# Nanobody variants against ribose 5-phosphate isomerase B

The target was bacterial ribose 5-phosphate isomerase B.

Target sequence: MRTVLLASDHAGFEMKKTLLAHLESRGFDVVDHGTHSTESCDYPVLAHKLCEAVKHTGCTGILICGTGIGVSITANRHAEIRAALCFTELHARLARRHNNANVLCLGARMTGTELAGAIVDAFLETRFEGGRHQRRLDMIQQRT

Starting nanobody, numbered sequentially along the chain: EVQLVESGGGLVQAGGSLRLSCVASGIGSNVDYAAWYRQPPGNERDWVATILRDRLTYADSVKGRFTVSRDNAKNTLYLQMNSLEPEDTATYYCWDLVQLIWGQGTLVTVSS

Predicted structure:
Amino acid sequence: MRTVLLASDHAGFEMKKTLLAHLESRGFDVVDHGTHSTESCDYPVLAHKLCEAVKHTGCTGILICGTGIGVSITANRHAEIRAALCFTELHARLARRHNNANVLCLGARMTGTELAGAIVDAFLETRFEGGRHQRRLDMIQQRT
Amino acid sequence: EVQLVESGGGLVQAGGSLRLSCVASGIGSNVDYAAWYRQPPGNERDWVATILRDRLTYADSVKGRFTVSRDNAKNTLYLQMNSLEPEDTATYYCWDLVQLIWGQGTLVTVSS
């Protein structure tokens, strides 16, 4: 059984609940790191928590905020994280195939429920191609 | 509040064995999502093994020598360490994925 890590701020809370049910219906084991209500909260806190969990487990993470942009920026501050903000299934497939993305970012205000499910499915079912793409991933860590 | 308490560390000769325990307590605690880490003296914490419900994974350096198991009735995670080497000397920590908390650690010293 494959484990998926979820987190969102308040703006993404309802989408997170929908995606949690979607993932469980598909046989995934889901760990929800919050938020757990619609009460306003700071998305960087949730994003850092999820990224720490991804680092320690190697599980795929999903982060949701209003636009997805803030959680994407925050997540990519972590050296071990390759977060991809996706608006379409093709973004998700290519982020996996070419970039070995390990965290999916979504904007709850920008993405309908059915599309969000399709993006999540595409992200989770697509494998990294390796090869020349691995060389470019190695260059991302080279800050010279 | 969830707490993790490791035990079972001690001094052992090279080639020997030890079994470490990590007891989880507190409301909502379990050992379904956990990991073992170790911190050699003067070094950073290194990943040892992870349990995610039915899935177990191990660092290459311990494969075949270390085994993770759990007893859900006792809320306890175990690390069975066999064929110990001096390089296995470290403080061993358990880590809970759900709460993102660490135990206090238990020291294992492997003498040559």

All structures and effects on binding came from computational prediction, and none was measured.

## 1. Positions 33 and 52

With tyrosine 33 changed to serine and leucine 52 to asparagine, the binder was predicted to grip the target far more loosely than the starting baseline. In CDR1, Tyr33 had hydrogen-bonded to target Asp29 and lain against Asp29 and Val31, while Leu52 in CDR2 only grazed target Thr3, Thr57 and Cys59. The variant could not be placed reliably and was dropped. Serine probably lacked the reach to replace tyrosine, although either change could have done the damage.

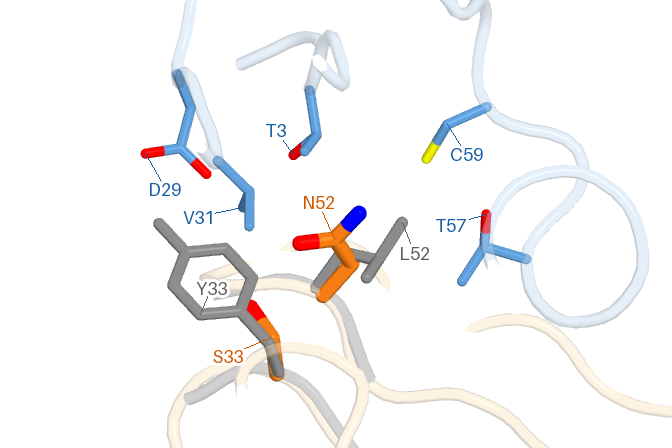
Tyrosine 33 to serine and leucine 52 to asparagine, overlaid on the earlier pose, with old side chains gray, new ones orange and target Thr3, Asp29, Val31, Thr57 and Cys59 blue. In every panel, a dashed line is a polar contact in that particular model; the text follows the consensus of the predictions, so the two can differ.

## 2. Positions 98 and 99

Changing valine 98 to asparagine and glutamine 99 to glutamate in the binder's CDR3 was expected to raise affinity. Asn98 brushed target Val31 and His33 as valine had, and position 99 still had no lasting partner. Neighboring Leu97, however, gained packing against target Val31 and a backbone hydrogen bond to His33, suggesting that the loop had settled differently. Both changes entered the baseline.

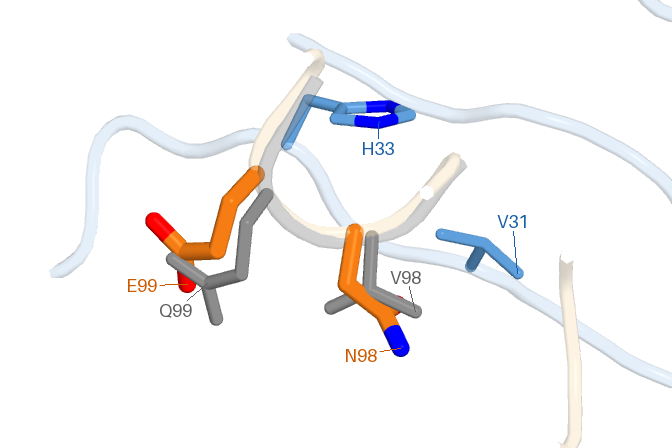
Valine 98 to asparagine and glutamine 99 to glutamate, with target Val31 and His33.

## 3. Positions 33 and 53

Changing tyrosine 33 to valine and arginine 53 to alanine was expected to weaken the complex greatly. Both original side chains had engaged target Asp29, Tyr33 through a hydrogen bond and Arg53 through a salt bridge. Neither replacement offered that carboxylate a polar side chain, which may explain why no dependable binding mode emerged. The baseline stood.

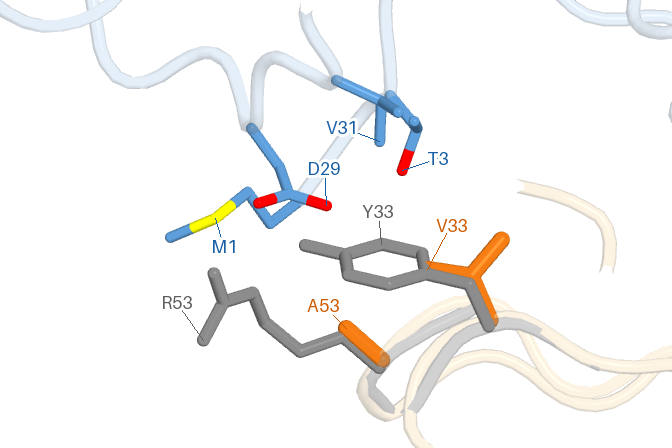
Tyrosine 33 to valine and arginine 53 to alanine, overlaid on the earlier pose near target Met1, Thr3, Asp29 and Val31.

## 4. Positions 97 and 100

For leucine 97 to isoleucine with leucine 100 to proline, the predicted effect on binding was strongly unfavorable. Leu97 had rested against target Val31, His33, Ala53 and Thr57, whereas Ile97 kept only Thr57 and lost the backbone hydrogen bond to His33. Pro100 retained target Lys49 but not Ala53. Binder Trp95 picked up target Ala53, while binder Trp102 came away from target His56. Proline's constrained backbone may have distorted the loop, but its effect was not isolated. Neither change was kept.

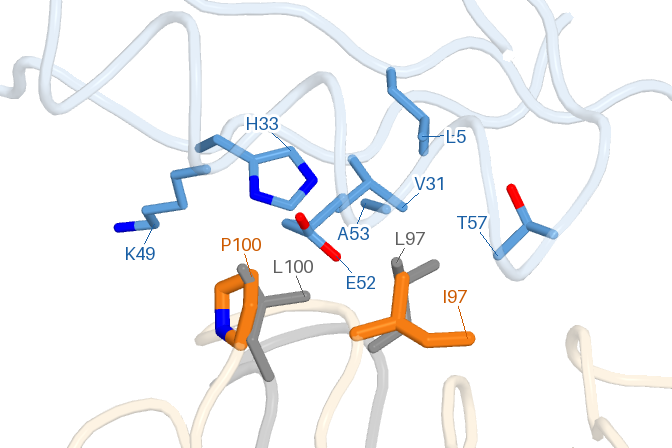
Leucine 97 to isoleucine and leucine 100 to proline, with target Val31, His33, Lys49, Ala53 and Thr57.

## 5. Positions 33 and 100

The computed effect of tyrosine 33 to phenylalanine with leucine 100 to tyrosine came out as highly unfavorable. Phenylalanine lacked the hydroxyl for bonding to target Asp29, and Tyr100 put a large ring where leucine had met target Lys49 and Ala53. A lost bond and crowding were both plausible causes, but there was no trustworthy model of the complex to distinguish them. The variant was discarded.

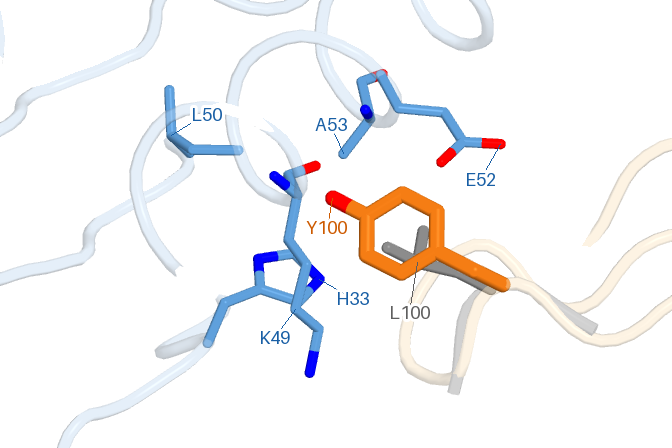
Leucine 100 to tyrosine, overlaid on the earlier pose near target His33, Lys49, Leu50, Glu52 and Ala53.

## 6. Positions 97 and 100

Once leucine 97 and leucine 100 were both changed to valine, the binder was predicted to hold the target more tightly than the baseline did. Val97 kept the backbone hydrogen bond to target His33, though its packing narrowed to Thr57, and that of Val100 narrowed to target Lys49. Elsewhere, binder Trp95 gained contact with target Ala53, and binder Glu99 formed a salt bridge with target Lys49.

The shorter side chains may have let their neighbors approach more closely. Variant 4 had packed similarly at these positions, but without the backbone bond or the salt bridge. Both valines were carried forward.

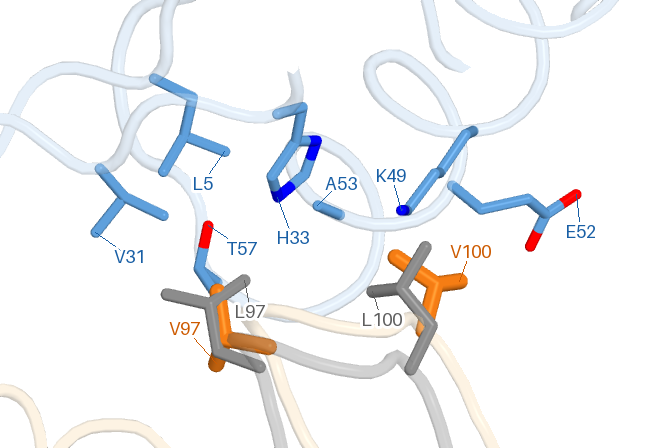
Leucine 97 to valine and leucine 100 to valine, with target Val31, His33, Lys49, Ala53 and Thr57.

## 7. Position 100

Changing valine 100 to alanine in the binder was expected to lower affinity. Valine had leaned on target Lys49, while alanine scarcely reached Lys49 or Glu52. Binder Trp95 traded target Thr57 for Glu52, and the backbone bond to target His33 moved from binder Val97 to Asn98. A methyl group was apparently too small to seat the loop against the target helix, so Val100 stayed.

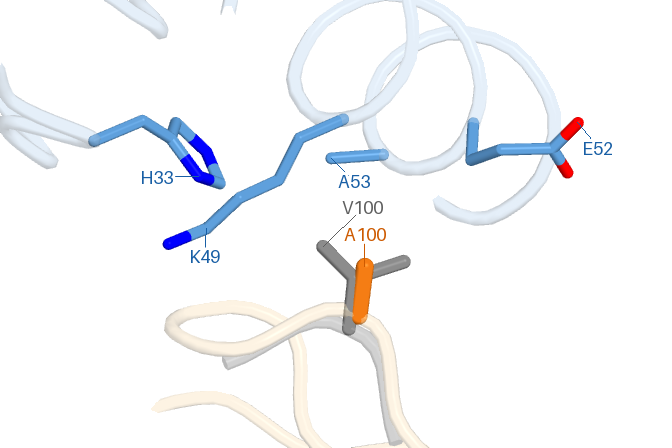
Valine 100 to alanine, with target His33, Lys49, Glu52 and Ala53.

## 8. Position 32

Changing aspartate 32 to asparagine was expected to leave the complex about as stable as before. Neither side chain made a persistent contact with the target, so the charge at this CDR1 position seemed to matter little. The baseline kept Asp32.

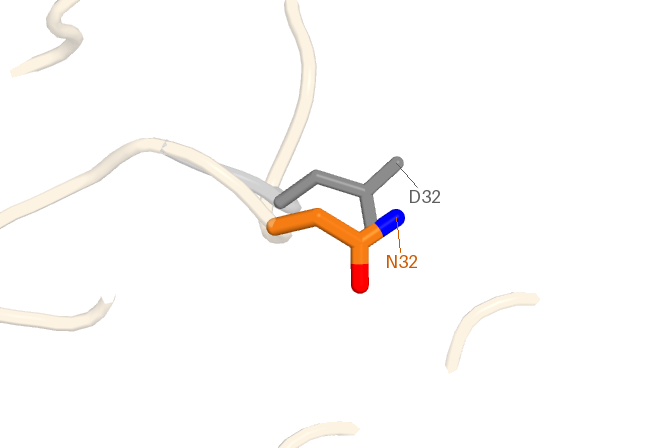
Aspartate 32 to asparagine, with no target residue near enough to draw.

## 9. Positions 52 and 97

For leucine 52 to tyrosine with valine 97 to serine, the modelled effect on binding was very unfavorable. Serine removed the nonpolar branch that had met target Thr57, and tyrosine added bulk where Leu52 had only skimmed the target. Either could have unseated the binder, whose placement became uncertain. Neither change was adopted.

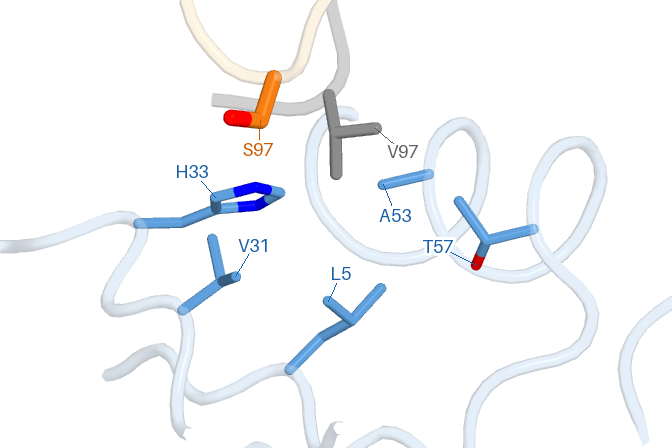
Valine 97 to serine, overlaid on the earlier pose near target Leu5, Val31, His33, Ala53 and Thr57.

## 10. Positions 33 and 52

The prediction for tyrosine 33 to aspartate with leucine 52 to arginine was sharply unfavorable for binding. Asp33 replaced the ring lying on target Asp29 and Val31 with a negative charge that Asp29 would probably repel. Arg52 brought a long, charged side chain to a site of light contact. No convincing complex was found to test either explanation, and the baseline was unchanged.

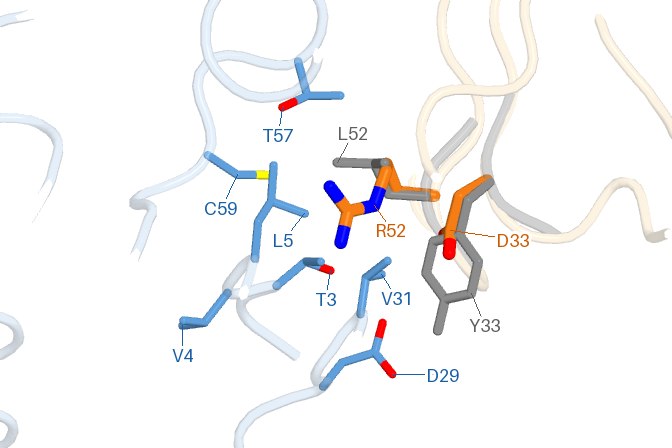
Leucine 52 to arginine and tyrosine 33 to aspartate, overlaid on the earlier pose near target Thr3, Asp29, Val31, Thr57 and Cys59.

## 11. Positions 52 and 100

With leucine 52 changed to isoleucine and valine 100 to leucine, the binder was predicted to grip much more loosely than the baseline. Leu52 had made only glancing contact and Val100 had rested on target Lys49, yet these mild changes left no well-defined pose. Leu100 had been accommodated earlier alongside Leu97, so the contacts did not explain a loss this large. The variant was set aside.

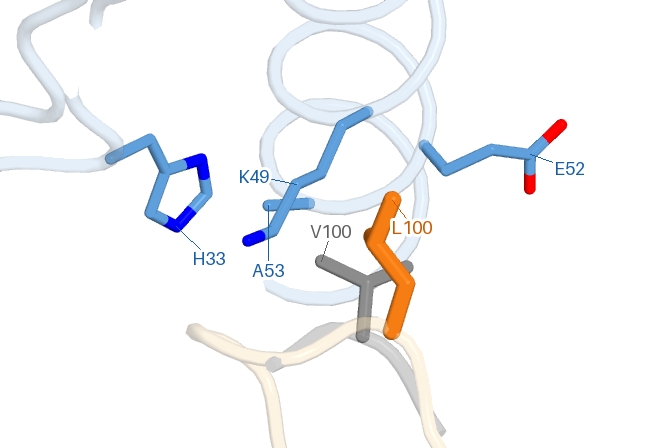
Valine 100 to leucine, overlaid on the earlier pose near target His33, Lys49, Glu52 and Ala53.

## 12. Positions 33 and 55

Changing tyrosine 33 to phenylalanine and arginine 55 to leucine in the binder was expected to reduce affinity. Phe33 still covered target Asp29 and Val31 and also reached Thr3, but the hydrogen bond to Asp29 was gone. Leu55 lost arginine's faint contact with target Met1 and Arg2. The missing hydroxyl was a plausible cause, though the changes were not tested separately. Neither was retained.

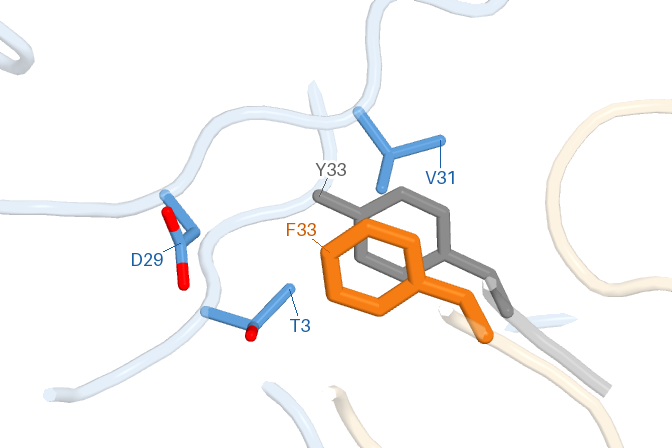
Tyrosine 33 to phenylalanine, with target Thr3, Asp29 and Val31.

## 13. Position 98

Changing asparagine 98 back to valine was expected to strengthen the complex. Asn98 had only brushed target Val31, His33 and Lys49, whereas Val98 took over the backbone hydrogen bond to His33 from binder Val97. The same handover had accompanied a loss in variant 7, so it could not alone explain the gain. Valine's preference for an extended backbone may have suited the loop. Val98 joined the baseline.

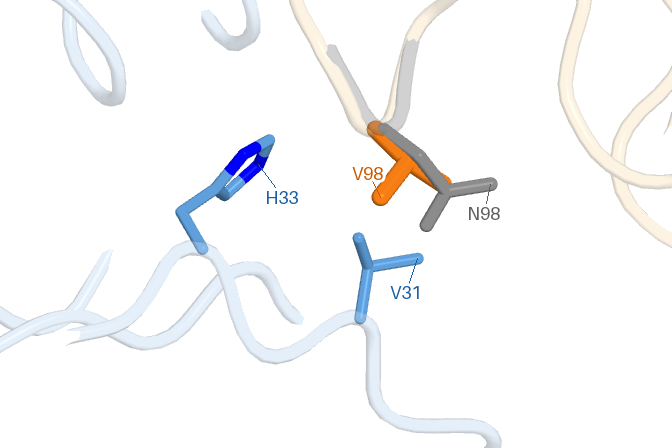
Asparagine 98 to valine, with target Val31 and His33.

## 14. Positions 52 and 95

For leucine 52 to tryptophan with tryptophan 95 to tyrosine, the computed effect on binding was severely unfavorable. Trp95 had spanned Ala53, His56 and Thr57 on the target helix, a surface that tyrosine's smaller ring might cover poorly. Trp52 may also have been too bulky for its site. The binder found no reliable position, and both changes were dropped.

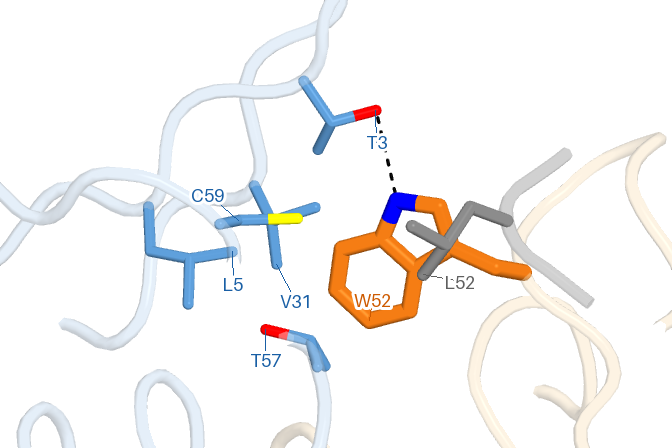
Leucine 52 to tryptophan, with target Thr3, Leu5, Val31, Thr57 and Cys59.

## 15. Positions 97 and 100

The predicted effect of valine 97 to leucine with valine 100 to methionine came out as strongly unfavorable. Both touched more of the target: Leu97 added Val31, His33 and Ala53, and Met100 added His33 and Ala53. However, binder Trp95 lost target Ala53, Val98 lost its backbone bond to target His33, and Glu99 lost its salt bridge to target Lys49. The longer side chains probably propped the loop away from these partners, and the valines stayed.

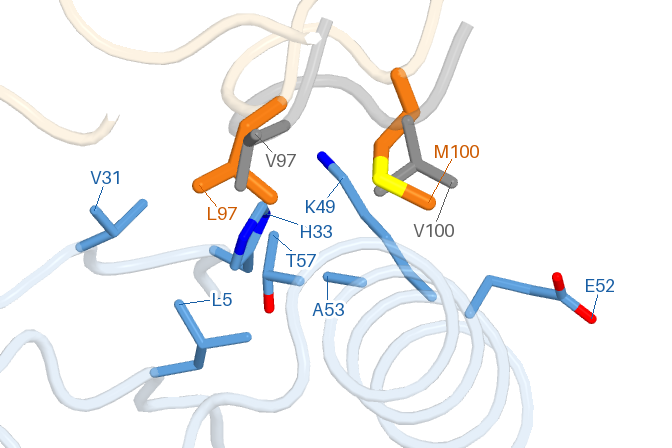
Valine 97 to leucine and valine 100 to methionine, with target Val31, His33, Lys49, Glu52, Ala53 and Thr57.

## Final design and target preferences

Variant 13 was the best design, with far better predicted binding than the start. Its net changes were leucine 97 to valine, glutamine 99 to glutamate and leucine 100 to valine.

Final sequence: EVQLVESGGGLVQAGGSLRLSCVASGIGSNVDYAAWYRQPPGNERDWVATILRDRLTYADSVKGRFTVSRDNAKNTLYLQMNSLEPEDTATYYCWDVVEVIWGQGTLVTVSS

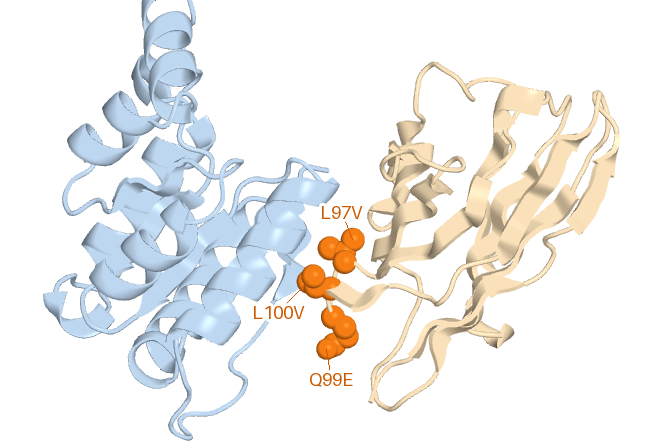
The final complex, with the target pale blue, the binder pale orange and side chains that differ from the start as orange spheres.

On the target's strand, the predictions favored a hydroxyl-bearing ring and a positive charge, with binder Tyr33 covering target Asp29 and Val31 and binder Arg53 pairing with Asp29. On the helix, they favored aromatic cover, with binder Trp95 over target Ala53, His56 and Thr57. Framework residues Tyr37 and Trp102 also met target His56, Tyr37 with a hydrogen bond, but neither was varied.

In CDR3, the predictions favored compact valines at 97, 98 and 100. These accompanied packing on target Thr57, Lys49 and Glu52, a backbone bond to target His33, and a salt bridge from binder Glu99 to target Lys49.

They disfavored alanine at 100 and longer side chains at 97 and 100 together, even when those touched more of the target. Every variant that replaced binder Tyr33, Leu52, Arg53 or Trp95, or introduced Ser97, Pro100 or Tyr100, also lost predicted affinity, although each of those changes was tested only alongside another.